# Substitutions in a minibinder against an ImmA/IrrE family metallo-endopeptidase

The target is an ImmA/IrrE family metallo-endopeptidase from Dermabacteraceae.

Target sequence: MECPLPLRTSGRRRRTHHPMTTTSLPDTWTGPTTNQLIDSATDAGLIVCWISPRHPRQAAYAHAGGIIWLRRDLTDAEARSLLAHELGHCYYGDDGPQPPDIEARAWRWAARLLITDGAYAMAERQVGPSVPGLAEHLHVTSEAVAAYQSILRRVA

Starting binder: MELTIKLKDLKNYEVFVNGEKVDQEELEKVAKELVKKYGIKDEDEISLDDFEKILVEAVLIIVKQ

Backbone model:
């Protein structure tokens, strides 16, 4: 089953002039909120299901049923980042336990969604390049920041 | 669809669909039918993880109606 998220295009289009793109947002925009991610997922036909904190895993994606499972006790930064991560698995059609390189691919997908180039540049100027400081400033998890930085290393 | 499952034990649970509580009587009825469908006896202990899956299926049946 293909993930029903936004139309696949080569690279991200940041400068489309549609009202729903990032081109009309303020310089401080740091990517979609948790609610915007939930809306995107549910509009695409996915089920977002909040479950008991008793589960040892914070989040999971079940490809066959189109279900994203999230624990109810997540902080907003955690929920935002993990939801984007599971949407990355949906985008690539990943099913079941994933090896480290496939997990990294999903984190890179999430990082590109959560962390805009403008927001990152501003954050790095203000707090430096340390992962914990950037994660706090950008309101994401350390995994998302580390994935963003890994993208920069590959391009540079 | 956004679900919130509040499952304390097999006798104390609620489900919300897009923020609205699913009618408890209907939810319990459909969940019991599914438990019977899967051959699970009333006296048998079903794991909470398995019951969460049953609650999701029950909600899908209810919202289709």
């Amino acid at each position: 089953m293909e993930c029903p998220l936004p139309l696949r295009t080569s690279g991200r289009r940041r400068r489309t002039h549609h009202p729903m793109t990032t081109t009309s947002l303020p310089d401080t925009w740091t990517g979609p909120t948790t609610n915007q991610l939930i809306d995107s997922a549910t509009d695409a036909g996915l089920i977002v299901c909040w479950i008991s904190p008793r589960h040892p895993r914070q989040a999971a994606y079940a490809h066959a049923g189109g279900i994203i499972w999230l624990r109810r006790d997540l902080t907003d930064a955690e929920a935002r980042s993990l939801l984007a991560h599971e949407l990355g698995h949906c985008y690539y059609g990943d099913d079941g336990p994933q090896p480290p390189d496939i997990e990294a691919r999903a984190w890179r997908w999430a990082a590109r969604l959560l962390i805009t180039d403008g927001a990152y540049a501003m954050a790095e100027r203000q707090v430096g390049p340390s992962v914990p400081g950037l994660a706090e400033h950008l309101h994401v998890t350390s995994e998302a920041v580390a994935a963003y930085q890994s993208i920069l290393r590959r391009v540079a | 669809m956004e679900l919130t499952i509040k499952l304390k034990d097999l006798k104390n649970y609620e489900v919300f669909v897009n923020g609205e509580k699913v009618d408890q009587e209907e939810l319990e009825k459909v969940a019991k039918e599914l438990v019977k469908k899967y051959g699970i006896k009333d006296e048998d202990e079903i794991s909470l993880d398995d019951f969460e899956k049953i609650l999701v299926e029950a909600v899908l049946i209810i919202v289709k109606q």

All structures and outcomes here are computed predictions about the interface, not measurements.

## 1. Position 3

The incumbent, or best design so far, is initially the starting binder. Its first-strand L3 packs against target I47 and C49 and pairs, backbone to backbone, with V48 and W50. Would L to E at position 3 disrupt binding?

Result: No, predicted binding looks undisturbed, and the incumbent stays. However, the binder docks differently, with E3 against target P56. The similar outcome therefore does not show that the original hydrophobic site accepts a charge.

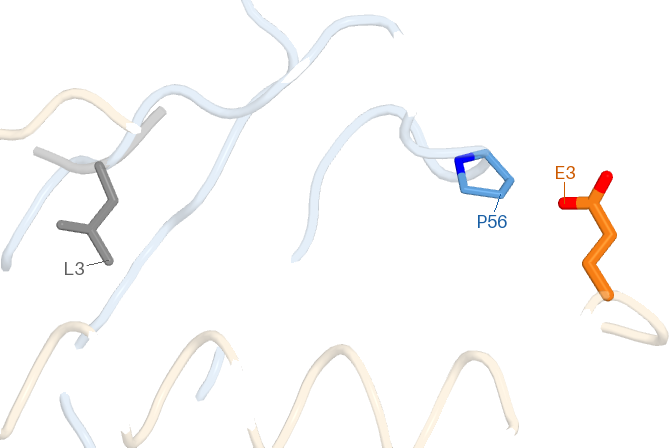
L to E at position 3 with target P56, the old binder overlaid on the variant's pose; in close-ups, the old side chain is gray, the new one orange and target residues blue. Throughout, dashed lines are the polar contacts of just the one model drawn; the text counts only contacts that most of the models share.

## 2. Position 3

Binder L3 again has its contacts with target I47 through W50. Is L to V at position 3 deleterious to binding?

Result: No, it is predicted to be neutral and is not adopted. V3 keeps the backbone pairing and the packing on target C49 but no longer reaches I47. Valine favors strands, which may offset its shorter reach.

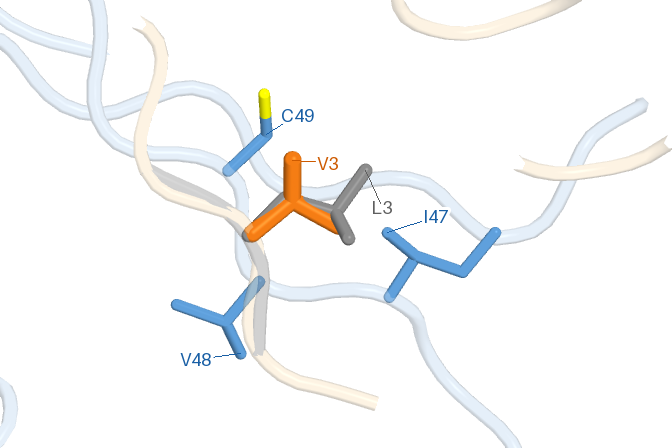
L to V at position 3 with target I47, V48 and C49.

## 3. Position 4

Binder T4, on the same strand, only grazes target W50 and R72. Is the variant with T to E at position 4 predicted to bind more strongly?

Result: No, it appears to bind more weakly and is dropped. E4 packs against target W50 and R72, but binder D49 and E52 lose their salt bridges to target R54. The added packing apparently fails to compensate.

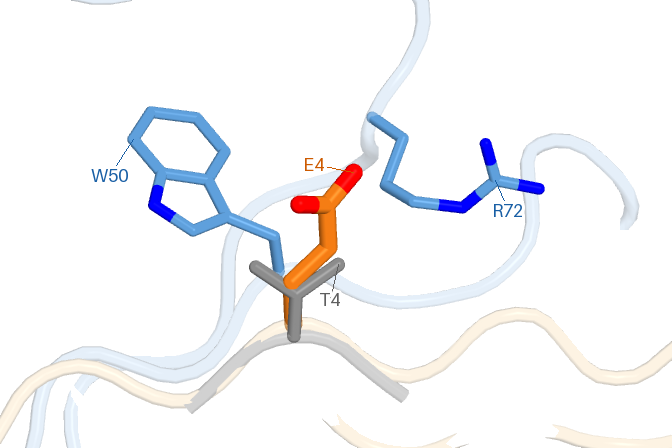
T to E at position 4 with target W50 and R72.

## 4. Positions 3 and 7

Binder L3 lies against the target strand, while L7 just brushes target R54. Does L to V at both positions 3 and 7 make the association less stable?

Result: No, predicted stability is about the same, so the incumbent stays. V3 behaves as before, V7 remains marginal, and binder E52 loses its hydrogen bond to target H55. Neither leucine's full bulk seems necessary.

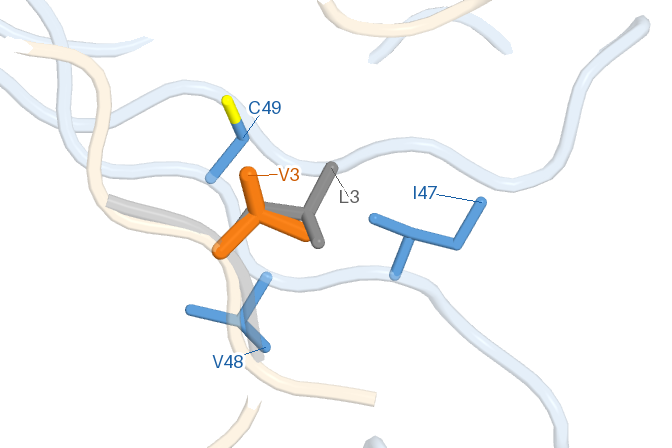
L to V at position 3 with target I47, V48 and C49.

## 5. Position 60

Binder L60, in the second helix, packs against target I47. Would L to M at position 60 disrupt binding?

Result: No, binding looks undisturbed in the model, and the incumbent stays. M60 meets the same isoleucine, suggesting that either nonpolar side chain can cover this spot.

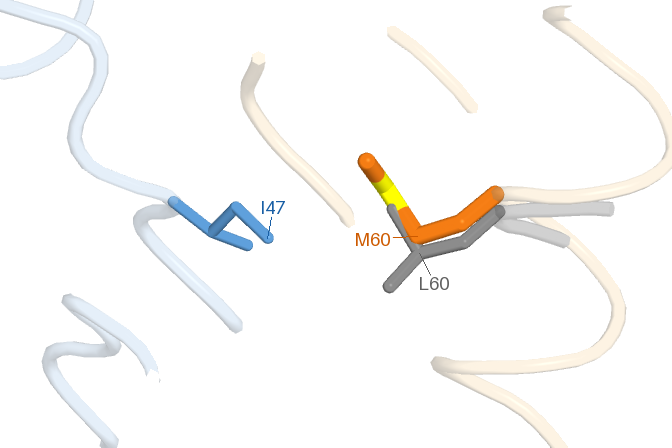
L to M at position 60 with target I47.

## 6. Positions 1 and 49

Binder M1 pairs with the backbone of target L46 and V48 and packs on I47. In the second helix, D49 forms a salt bridge with target R54 and rests against H55. Is M to T at position 1, with D to E at position 49, deleterious?

Result: Yes, the pair is predicted to be deleterious and is dropped. T1 keeps only the V48 pairing. E49 hydrogen-bonds to target H55 but loses R54, and binder E52 loses its polar links to both. A new bond from the binder's K8 backbone to R54 seems insufficient to offset this.

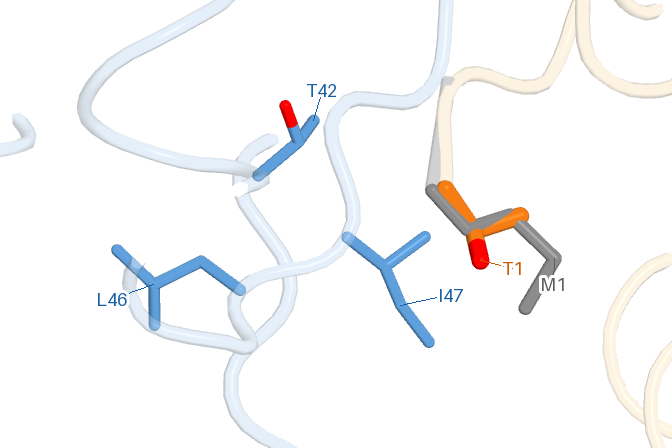
M to T at position 1 with target T42, L46 and I47.

## 7. Positions 3 and 52

Binder L3 packs on target I47 and C49. In the second helix, E52 packs on target I51, forms a salt bridge with R54 and hydrogen-bonds to H55. Is the variant with L to W at position 3 and E to W at position 52 predicted to bind more strongly?

Result: No, it appears to bind far more weakly and is discarded. No reliable pose emerges. Tryptophan's bulk could crowd the interface, but the two substitutions cannot be separated.

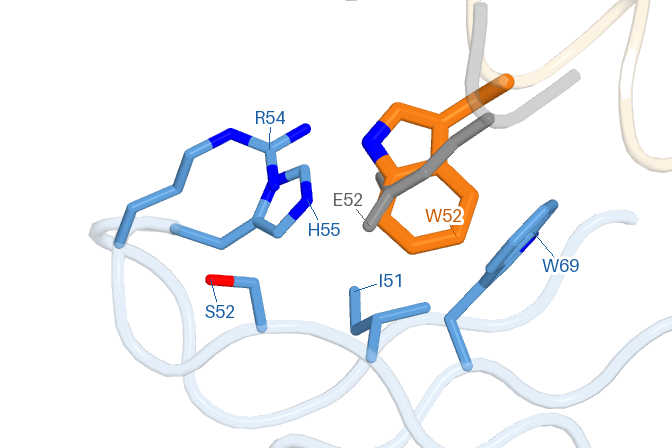
E to W at position 52, overlaid on the incumbent's pose, with target I51, S52, R54, H55 and W69.

## 8. Positions 1 and 52

Binder M1 begins the strand pairing, and E52 touches target I51, R54 and H55. Does M to Y at position 1, with E to V at position 52, make the association less stable?

Result: Yes, the predicted association is much less stable, and the incumbent stays. The binder cannot be placed with confidence. Valine is short and has no side-chain hydrogen bonds to offer, which may matter, though Y1 could also be responsible.

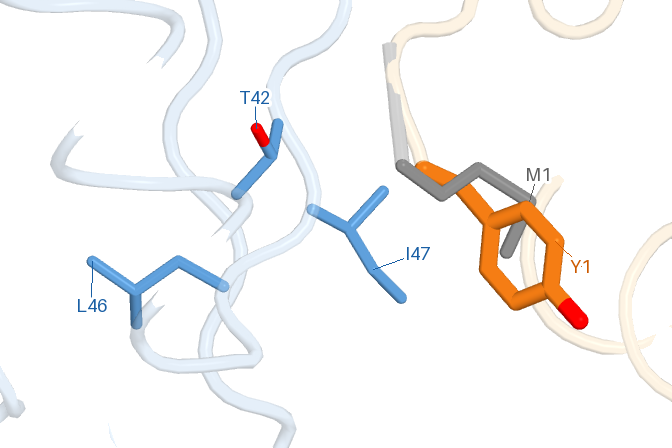
M to Y at position 1 with target T42, L46 and I47.

## 9. Positions 7 and 49

Binder L7 grazes target R54, while D49 pairs with its charge and touches H55. Would L to Q at position 7, with D to H at position 49, disrupt binding?

Result: Yes, predicted binding is severely disrupted, and the variant is dropped. Its docking is uncertain. Removing a negative charge beside the target's arginine is a plausible cause, but Q7 may contribute.

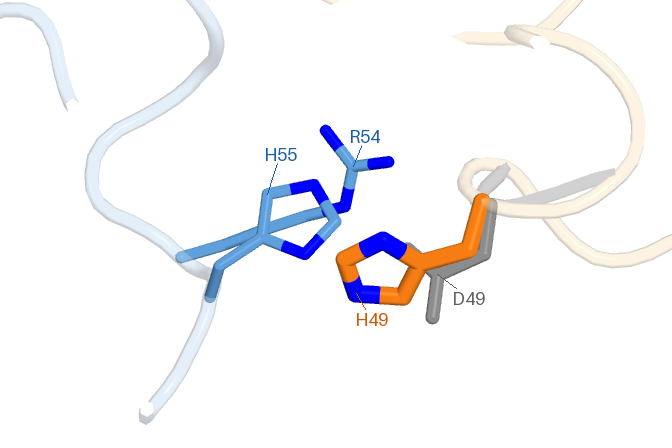
D to H at position 49, overlaid on the incumbent's pose, with target R54 and H55.

## 10. Positions 1 and 52

Binder M1 packs on target I47, and E52 links target I51 with the R54–H55 loop. Is M to L at position 1, with E to V at position 52, deleterious?

Result: Yes, it is predicted to be strongly deleterious, with no dependable pose, and the incumbent stays. Leucine is a mild replacement for methionine, so suspicion falls on V52, shared with variant 8. Neither variant isolates it.

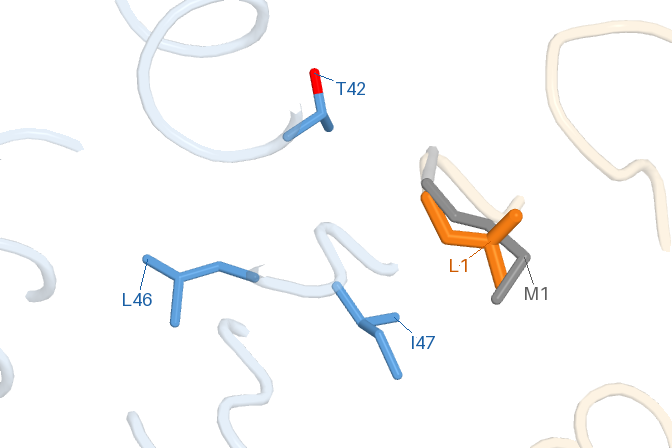
M to L at position 1 with target T42, L46 and I47.

## 11. Position 52

Binder E52 packs on target I51 and makes polar contacts with R54 and H55. Is the variant with E to Y at position 52 predicted to bind more strongly?

Result: Yes, it appears to bind more strongly and becomes the incumbent. Y52 packs on target I51 and W69 and hydrogen-bonds to S52, including its backbone. Target R54 loses its salt bridges and its packing with binder L48. An aromatic ring with a polar tip probably suits this boundary between hydrophobic strands and a polar loop well enough to outweigh those losses.

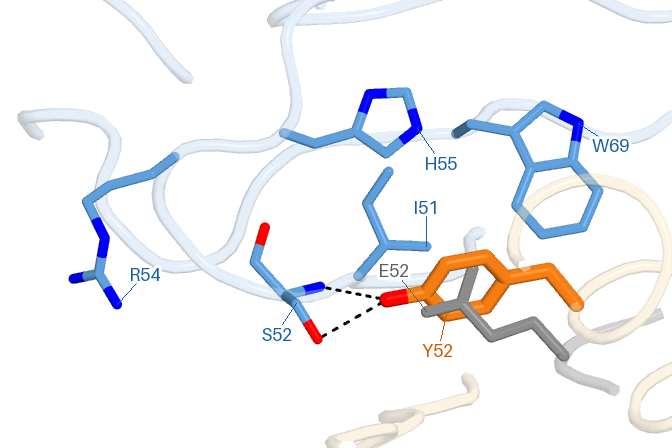
E to Y at position 52 with target I51, S52, R54, H55 and W69.

## 12. Positions 2 and 49

Binder E2 packs on target I38 and W50 and hydrogen-bonds to W50. Binder D49 now hydrogen-bonds to target H55. Does E to I at position 2, with D to H at position 49, make the association less stable?

Result: Yes, the modelled association is far less stable, and the incumbent stays. I2 retains only I38, H49 hardly meets H55, and binder T4 slips off W50, although Y52 gains packing on H55. The lost hydrogen bonds may explain this, but neither substitution is isolated.

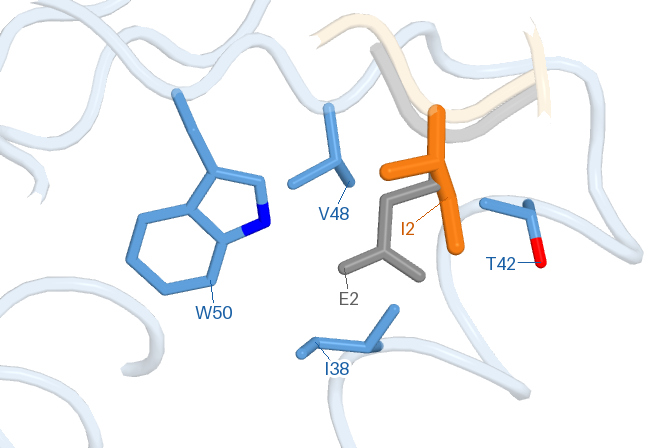
E to I at position 2 with target I38, T42, V48 and W50.

## 13. Position 8

Binder K8, on the first strand, has no consistent target contact. Would K to E at position 8 disrupt binding?

Result: Yes, predicted binding is badly disrupted, and the substitution is dropped. The binder docks differently, and E8 also lacks a lasting contact. Local contacts do not explain the loss.

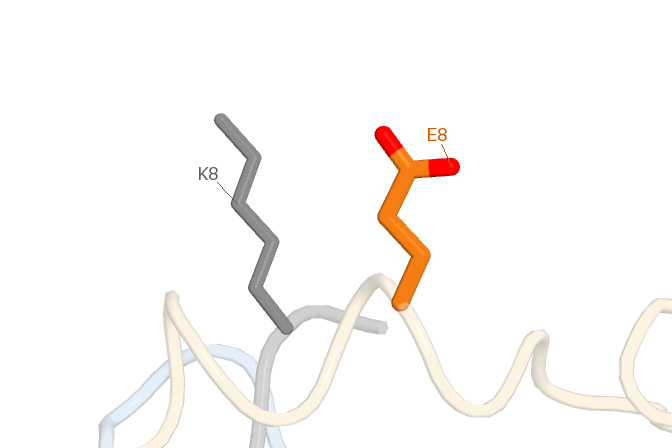
K to E at position 8, the old binder overlaid on the variant's pose, with no target residue close enough to draw.

## 14. Positions 1 and 53

Binder M1 pairs with the backbone of target L46 and V48, while K53, in the second helix, skims target W69. Is M to V at position 1, with K to F at position 53, deleterious?

Result: Yes, it is predicted to be highly deleterious, and the incumbent stays. Without a trustworthy pose, contacts cannot show which substitution matters.

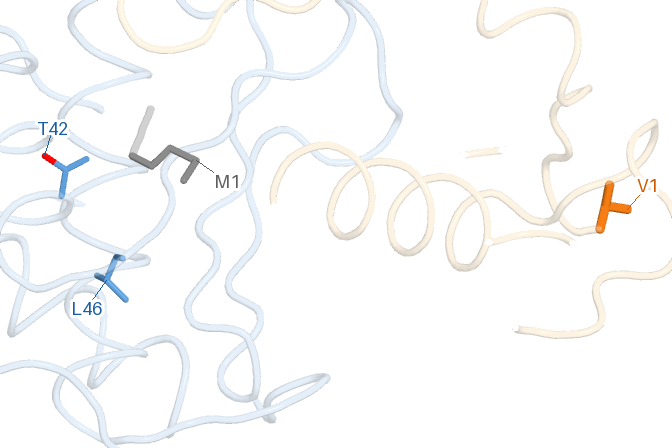
M to V at position 1, overlaid on the incumbent's pose, with target T42 and L46.

## 15. Position 53

Binder K53 makes only glancing contact with target W69. Is the variant with K to F at position 53 alone predicted to bind more strongly?

Result: No, it appears to bind far more weakly and is discarded. The pose changes, and F53 finds no regular partner despite the chance of aromatic packing with W69. This substitution could by itself account for variant 14, though the mechanism is unclear.

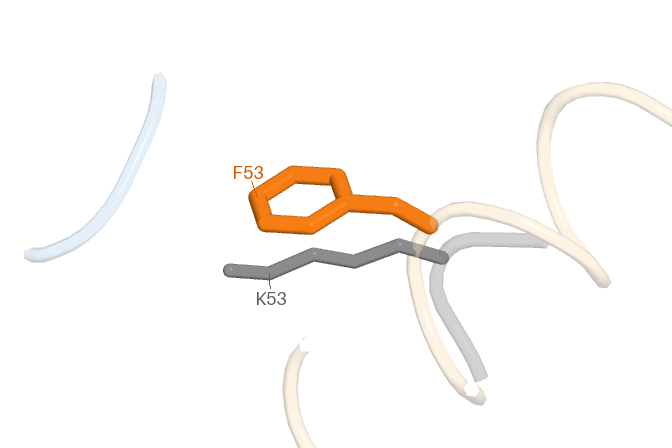
K to F at position 53, the old binder overlaid on the variant's pose, with no target residue close enough to draw.

## 16. Positions 18 and 48

Neither binder N18, in a loop, nor L48, in the second helix, consistently touches the incumbent's target. Does N to E at position 18, with L to Q at position 48, make the association less stable?

Result: No, the predicted association becomes more stable, and both substitutions enter the incumbent. Neither new residue makes a persistent contact, so contacts do not explain the gain or assign it to either one.

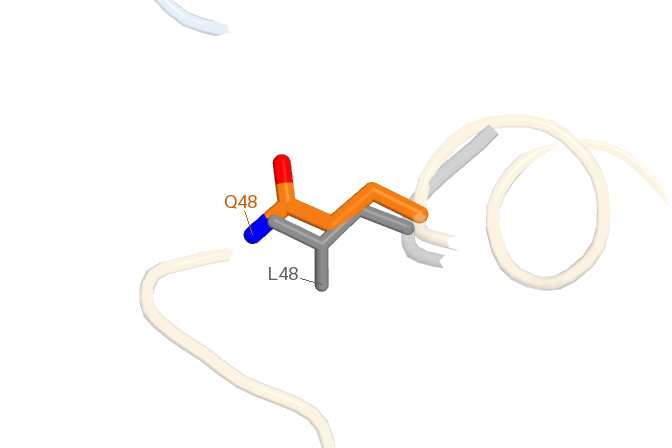
L to Q at position 48, with no target residue close enough to draw.

## 17. Positions 3 and 7

Binder L3 still pairs with the target strand and packs on I47 and C49, while L7 now grazes target S52. Would L to V at position 3, with L to D at position 7, disrupt binding?

Result: No, it enhances predicted binding, and this variant becomes the incumbent. V3 keeps the pairing and C49. The backbones of binder D7 and K8 hydrogen-bond to target R54, K6 packs on target R72, and M1 regains I47. Aspartate may settle the strand beside these arginines. V3 alone was neutral earlier, which hints at D7, but that was in a different background.

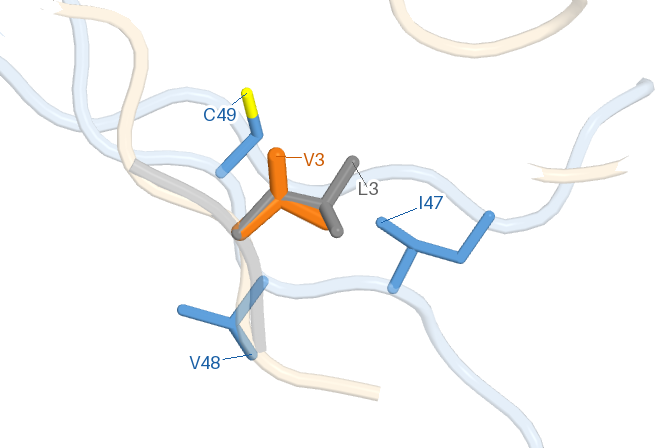
L to V at position 3 with target I47, V48 and C49.

## 18. Positions 1 and 7

Binder M1 pairs with target L46 and V48 and packs on I47, while D7's backbone bonds to target R54. Is M to I at position 1, with D to S at position 7, deleterious?

Result: Yes, it is predicted to be strongly deleterious, and the incumbent stays. I1 preserves methionine's contacts, but S7 only brushes target R54 and R72. Binder E2 loses target I38 and K6 loses R72, while Y52 gains H55. Losing aspartate seems the likelier cause, though it is not isolated.

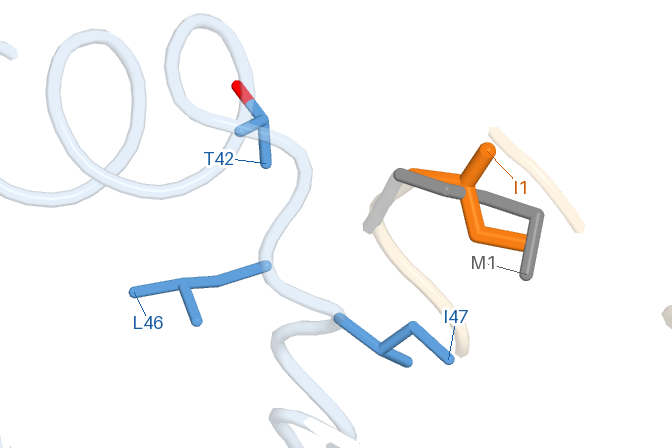
M to I at position 1 with target T42, L46 and I47.

## What this target wants

The best design is variant 17, predicted to bind far better than the start, with a confidently modelled interface. It carries L to V at position 3, L to D at position 7, N to E at position 18, L to Q at position 48 and E to Y at position 52.

Final binder: MEVTIKDKDLKNYEVFVEGEKVDQEELEKVAKELVKKYGIKDEDEISQDDFYKILVEAVLIIVKQ

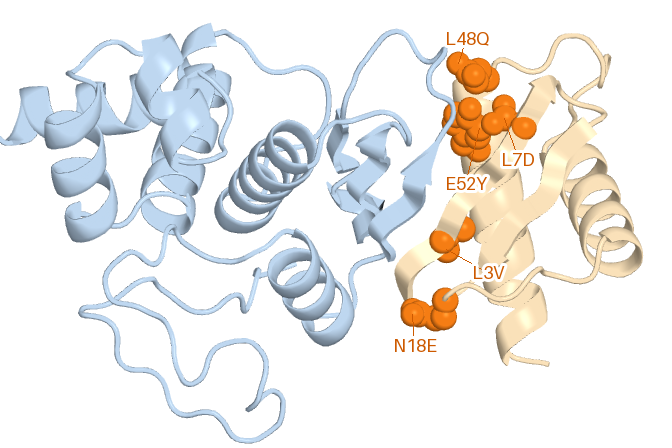
The final complex, with the target pale blue, the binder pale orange and side chains that differ from the start as orange spheres.

The predictions favor a binder strand whose M1, V3 and I5 pair with the target backbone at L46, V48 and W50, while their nonpolar side chains cover I47 and C49. Leucine or valine serves at position 3. Binder E2 supplies a hydrogen bond to target W50, T4 and K6 pack on R72, and the backbones of D7 and K8 engage R54. Aspartate is the best-supported choice at position 7.

On the binder's second helix, the clearest preference is tyrosine at position 52, combining packing on target I51 and W69 with hydrogen bonding to S52. Polar Q48 and D49 meet target H55, while nonpolar V56 and L60 cover I47, with V56 also reaching W69. Methionine appears tolerable at position 60.

The predictions disfavor glutamate at binder positions 4 and 8 and phenylalanine at 53, even though the original residues had little target contact. Replacing M1 or E2, or introducing tryptophan at 3, glutamine or serine at 7, histidine or glutamate at 49, or valine or tryptophan at 52, also fares poorly, but only combinations were tried, so those warnings are less certain.